# Mutating a minibinder against an archaeal metal-dependent regulator

The target is a metal-dependent transcriptional regulator from Nitrososphaerota.

Target sequence: MPNIFVSRNLSKVESCYLKRIYTSVFEDGRQITSGDLARIFNVRTSSAIDVLKKLERKRYVKKERYGYVTLTRVGYNVAVELLHAHRVFEVFFVKNLGMSFSEACRAADDVDHIFDREVVARLCVYLKKPERCCHDRIIIHKGCGAKGR

Starting binder: SEVERLLEELEEEERRLIREGIMPPEMREFFEALFRAIRRAIEEGDTSLALKIARVVRNIFRMMRARARRRRRR

Folding the sequences together gives this model.
């Protein structure tokens, strides 16, 4: 099986959008628009639309009725991997480096999309597969090498 | 090359951090996986990725040292 980099073809900004769509739609059960994303990230609506167009071309994001945005099947799986990496790094930054929750979140945003599965799996093993992140969100360990199968 | 020199410095720094008791030995496998990721990026000609990973590792090591210094001063 090829060793595929987590989020190899995603920028930091694209990764943040995928994670936020995932948490809003699939964890919080809310519907989200390009305008909502612009407010969340404190950018112009045109900037949010441009990012969403890039993600749509990559087939990670799709539009729904009433201007709502969601994830495709592939985009969903990518977001799960991104959040796994993000939340595992967040725990590491808080527990092992003594960062505040907000500092750890920002640092995790910088790194969650650039490492392959082996790197994230080794960190996950070191941390003993934490069940929840520092913000009490569940960490999904699907596809983590430490999981076994 | 710049990234190869940085990798060598990071490998040496890892050994120092372990020797000094700043890095728990259990973390070594994680950082060794990061070093392998840097080497793979170099071998594939992706210098930008190699440097990005290497700089992340350097930043983590600096934070570990800073944390260790704060604990000693307290």
């Amino acid at each position: 099986m090829p060793n595929i980099f987590v989020s190899r073809n995603l920028s930091k900004v694209e990764s943040c959008y995928l994670k936020r769509i995932y948490t809003s739609v699939f964890e919080d059960g809310r519907q989200i628009t390009s305008g909502d994303l612009a407010r969340i990230f404190n950018v112009r609506t045109s900037s949010a639309i441009d990012v969403l167009k890039k993600l749509e071309r990559k087939r990670y994001v799709k539009k729904e009725r009433y201007g709502y945005v969601t994830l495709t099947r592939v985009g969903y799986n990518v977001a799960v991997e991104l959040l796994h990496a993000h939340r595992v790094f967040e725990v590491f930054f808080v527990k092992n480096l003594g960062m505040s929750f907000s500092e750890a979140c920002r640092a995790a945003d910088d790194v969650d999309h650039i490492f392959d599965r082996e790197v994230v799996a080794r960190l996950c093993v070191y941390l003993k597969k934490p069940e929840r992140c520092c913000h009490d969100r569940i960490i999904i360990h699907k596809g983590c090498g430490a999981k076994g199968r | 090359s710049e990234v190869e020199r940085l990798l060598e410095e990071l490998e040496e720094e890892e050994r120092r951090l372990i020797r000094e008791g700043i890095m728990p030995p259990e973390m070594r496998e994680f950082f060794e996986a990061l070093f392998r990721a840097i080497r793979r990026a170099i071998e594939e000609g992706d210098t930008s990725l190699a440097l990005k990973i290497a700089r992340v590792v350097r930043n983590i090591f600096r934070m570990m040292r800073a944390r260790a210094r704060r604990r000693r001063r307290r």

All structures and binding outcomes here come from computer prediction, not from measurement.

## 1. E44A/M63G/R67Q

Q: What happens with E44A in the binder's helix 2 and M63G/R67Q in helix 3?

A: The mutant outperforms the starting binder in silico and becomes the best design so far. Position 44 stays clear of the target. Met63 rested against the target's Leu97 and Met99, whereas glycine only grazes Leu97. Gln67 keeps arginine's contact with Leu97 but loses its hydrogen bonds to the backbone of target Lys95 and Asn96, while binder Arg70 gains one to the Leu97 backbone. No single mutation can take the credit.

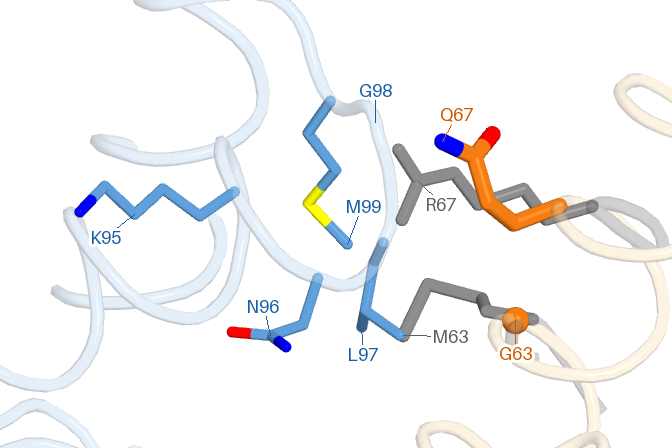
R67Q and M63G near target residues Lys95 to Met99, with old side chains gray, new ones orange and the target's residues blue. The close-ups each come from a single predicted structure, whose polar contacts are dashed; the text goes by what most predictions agree on, which may be fewer bonds.

## 2. K52L

Q: How does K52L, in helix 3, fare?

A: It is predicted to diminish binding sharply and is discarded. Lys52 lay against the target's Ile114, and the leucine mutant cannot be placed reliably. Leucine might seem a natural partner for isoleucine, so the contacts leave this unexplained.

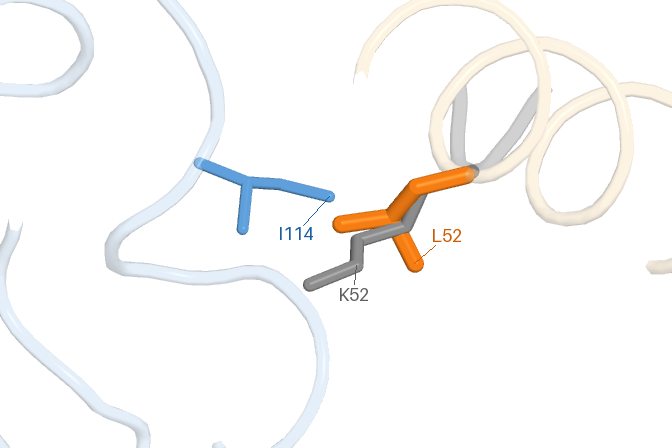
K52L beside the target's Ile114.

## 3. F30V/V56L/R70V

Q: What comes of F30V in helix 2 with V56L/R70V in helix 3?

A: The combination underperforms badly in silico and is dropped. Phe30 reached the target's Phe89, Phe92, Val119, Arg122 and Leu123; the smaller valine retains only the last two. Leu56 keeps valine's partners, target Val111 and Phe115, while Val70 loses the hydrogen bond to Leu97. An underfilled hydrophobic patch is a plausible cause, though the mutations are not separated.

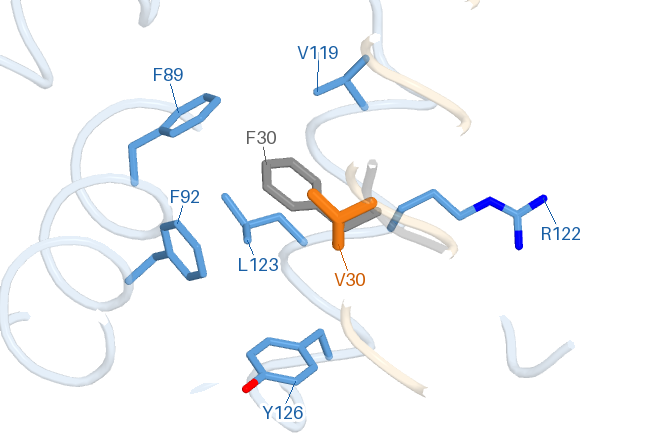
F30V among the target's Phe89, Phe92, Val119, Arg122, Leu123 and Tyr126.

## 4. R36F

Q: What does R36F do in helix 2?

A: Predicted binding falls steeply, so arginine stays. Arg36 formed a salt bridge with the target's Glu118, which an uncharged ring cannot replace. That loss may be why no dependable binding mode emerges.

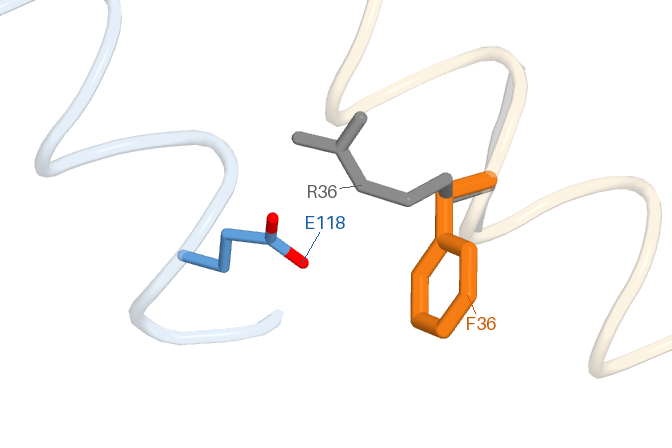
R36F near the target's Glu118, with the mutant laid onto the earlier design's pose.

## 5. F31L/G63F/R70L

Q: How about F31L in helix 2 alongside G63F/R70L in helix 3?

A: This mutant falls far below the best design so far in silico and is set aside. Position 31 makes no lasting target contact either way. Phe63 reaches the target's Leu97 and Met99, but Leu70 gives up the backbone hydrogen bond. The binder shifts, gaining contacts with target Ile114 and Leu97 while losing others, including Arg40's salt bridge to target Asp116. Extra hydrophobic contact apparently fails to compensate.

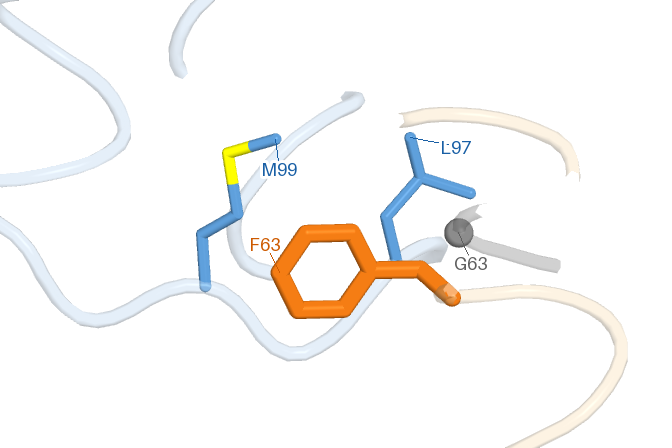
G63F beside the target's Leu97 and Met99.

## 6. R40Y

Q: What is the effect of R40Y in helix 2?

A: A large drop in binding is predicted, and the mutation is rejected. Arg40 paired with the target's acidic Asp116 and Glu118. With tyrosine the binder's placement is uncertain, probably because those carboxylates lose a positive partner.

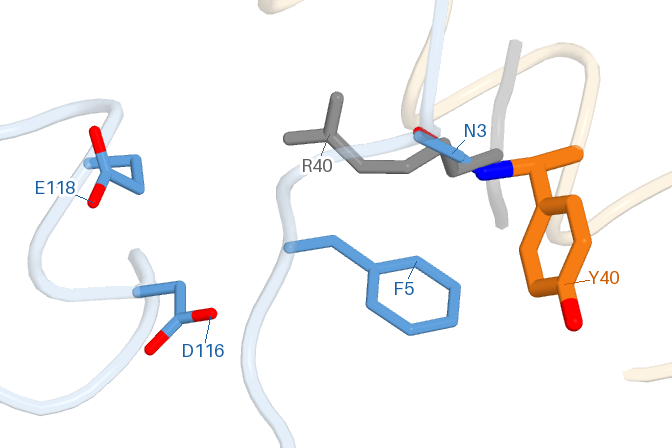
R40Y with the target's Asn3, Phe5, Asp116 and Glu118.

## 7. A33K

Q: Where does A33K, also in helix 2, lead?

A: It underperforms by a wide margin in silico, so alanine remains. Ala33 nestled against the target's Glu118, Val119 and Arg122, and the mutant has no trustworthy docking position. Lysine could in principle pair with Glu118, but is probably too long for this space and may repel Arg122.

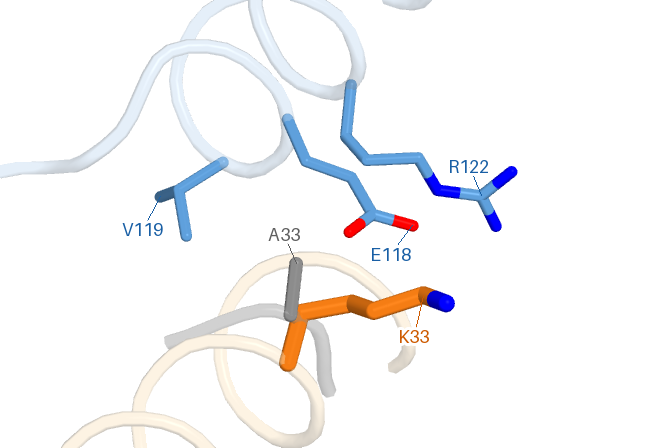
A33K next to the target's Glu118, Val119 and Arg122.

## 8. E29P

Q: What follows from E29P in helix 2?

A: It is predicted to boost binding, making this the best design so far. Glutamate and proline both merely brush the target's Arg122, so contacts do not explain the gain. Proline may stiffen the backbone in a useful shape.

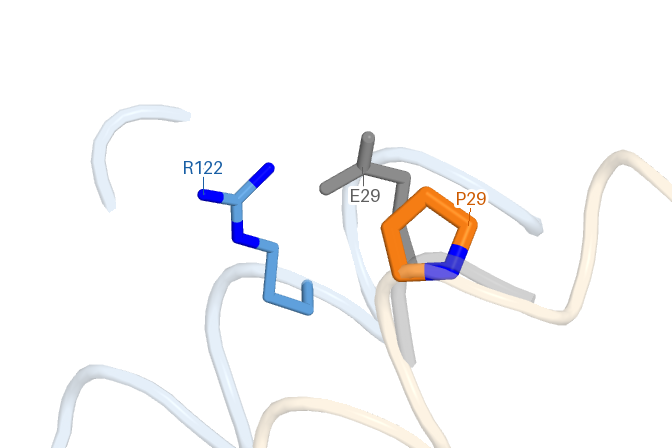
E29P near the target's Arg122.

## 9. P29G

Q: And P29G at the same position?

A: Glycine greatly underperforms in silico, and proline is kept. The faint contact with target Arg122 is unchanged. Glycine is the most flexible residue, which fits the idea that backbone restraint matters here.

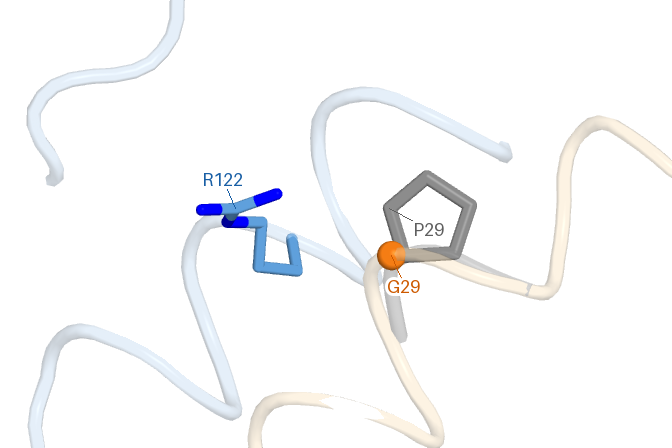
P29G near the target's Arg122.

## 10. E26Q

Q: How does E26Q in helix 2 compare?

A: It is predicted to diminish binding and is not retained. Both side chains lie against the target's Tyr126, so the contacts offer no explanation. The negative charge may help, perhaps by stabilizing the start of the helix.

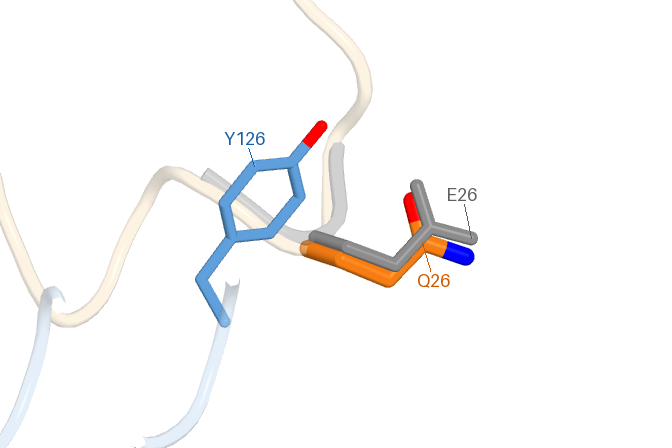
E26Q against the target's Tyr126.

## 11. Q67R

Q: What if Q67R restores the original residue in helix 3?

A: Predicted binding is essentially unchanged, and glutamine stays. Arg67 still touches the target's Leu97 and regains its backbone hydrogen bonds to Lys95 and Asn96, but binder Arg70 loses its bond to Leu97. The two arrangements appear interchangeable.

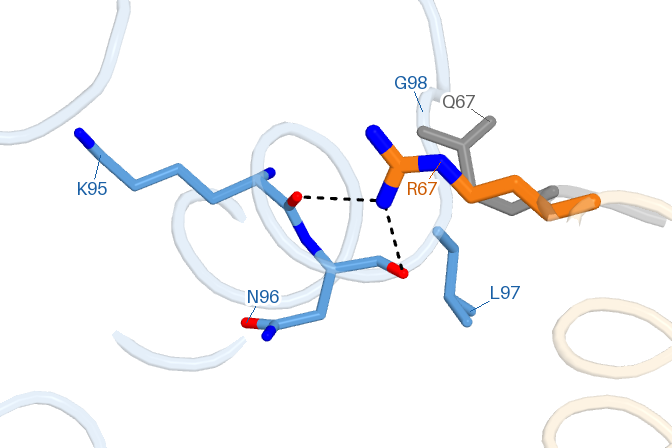
Q67R beside the target's Lys95, Asn96, Leu97 and Gly98.

## 12. M27V

Q: What does M27V bring to helix 2?

A: It is predicted to diminish binding severely, so methionine is retained. Met27 touched the target's Phe92, Asn96 and Tyr126, while the valine mutant finds no convincing fit. A short, branched side chain probably cannot reach across that surface.

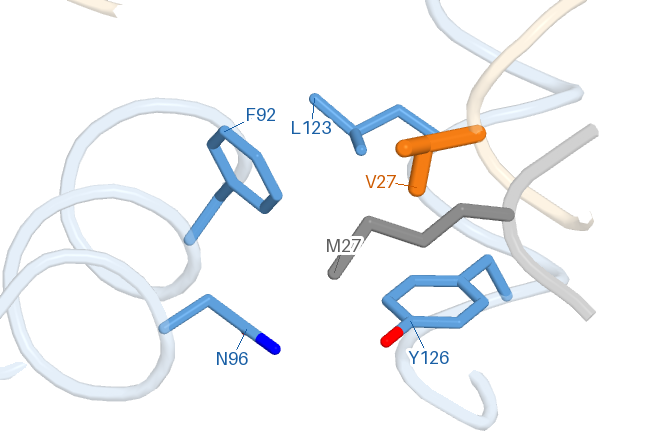
M27V among the target's Phe92, Asn96, Leu123 and Tyr126.

## 13. R40K/I53L/V56A

Q: How do R40K in helix 2 and I53L/V56A in helix 3 perform together?

A: They underperform heavily in silico and are abandoned. Arg40 bridged the target's Asp116 and Glu118, Ile53 touched Phe115, and Val56 touched Val111 and Phe115. The mutant's position is unresolved. Lysine preserves the charge but not arginine's geometry, and alanine removes hydrophobic bulk, yet no individual mutation can be blamed.

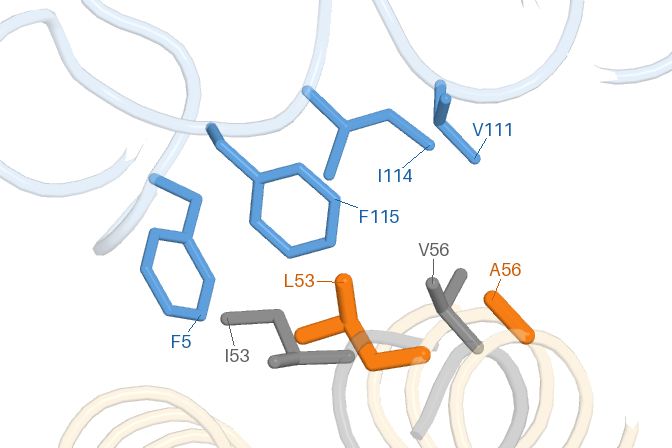
I53L and V56A near the target's Phe5, Val111, Ile114 and Phe115.

## 14. M27N/F30M/R40H

Q: What results from M27N/F30M/R40H, all in helix 2?

A: Much weaker binding is predicted, and none is carried forward. The complex is too uncertain to assign new contacts. Asparagine is short and polar for the target's Phe92 and Tyr126, methionine lacks the ring that met Phe89 and Phe92, and mostly neutral histidine is a poor match for Asp116 and Glu118. Any of these could contribute.

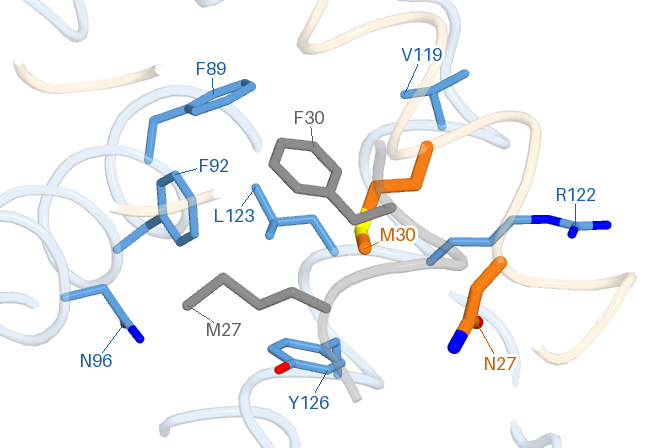
F30M and M27N with target residues including Phe89, Phe92, Asn96 and Tyr126.

## 15. P29E/R40E/Q67S

Q: What about P29E/R40E in helix 2 with Q67S in helix 3?

A: In silico, the mutant trails far behind and is discarded. No reliable arrangement is found. It undoes the favorable proline, shortens the side chain touching target Leu97, and puts a negative charge where Arg40 met target Asp116 and Glu118. Repulsion is a likely contributor, though not tested alone.

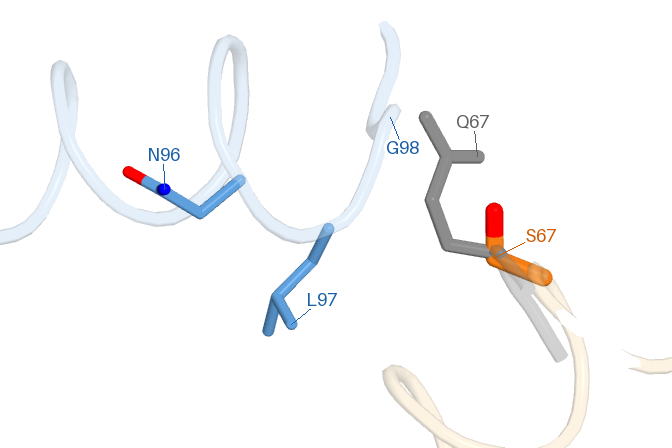
Q67S near the target's Asn96, Leu97 and Gly98, with the mutant laid onto the earlier design's pose.

## 16. I53Q

Q: What does I53Q do in helix 3?

A: It outperforms the best design so far in silico and is kept. Ile53 touched the target's Phe115. Glutamine preserves that contact, reaches Ile114 and hydrogen-bonds to its backbone, while binder Leu49 replaces Lys52 against Ile114. The amide probably helps by satisfying an exposed backbone group in this loop.

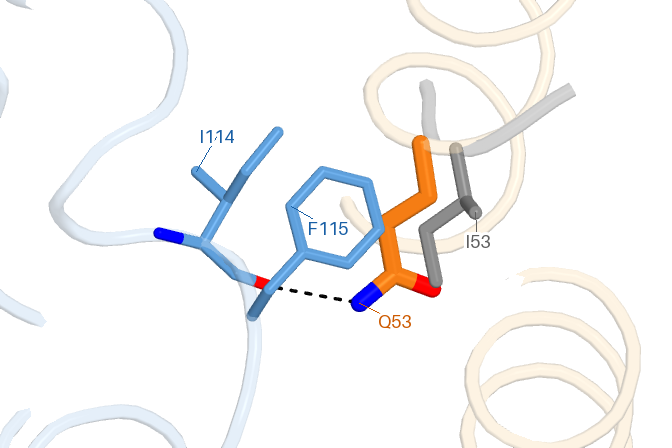
I53Q beside the target's Ile114 and Phe115.

## What this target wants

The best design overall carries E29P/E44A/I53Q/M63G/R67Q and far outperforms the start in silico, with a confidently predicted interface.

Final binder: SEVERLLEELEEEERRLIREGIMPPEMRPFFEALFRAIRRAIEAGDTSLALKQARVVRNIFRGMRAQARRRRRR

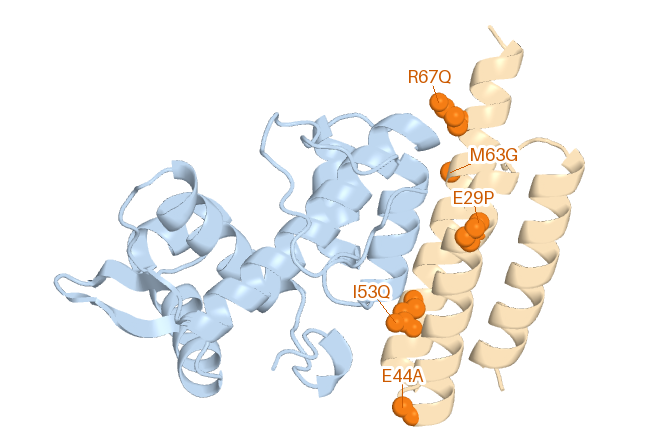
The final complex, with the target pale blue, the binder pale orange and side chains that differ from the start as orange spheres.

The predictions favor large hydrophobic residues at binder positions 27 and 30: methionine against the target's Phe92 and Tyr126, and phenylalanine against Phe89, Phe92, Val119 and Leu123. Binder Leu34, Val56 and Ile60 extend this nonpolar face, though none is tested alone. Position 33 favors small alanine, and arginines at 36 and 40 suit the target's acidic Asp116 and Glu118.

At the edges, the predictions favor side chains that hydrogen-bond to the target's backbone: Gln53 at Ile114, and arginine at 67 or 70 around Lys95 to Leu97. They also prefer Glu26, Pro29 and Lys52, for reasons the contacts do not reveal. They argue against shrinking the hydrophobic anchors, crowding position 33, removing the charge at 36 or 40, and placing glycine at 29.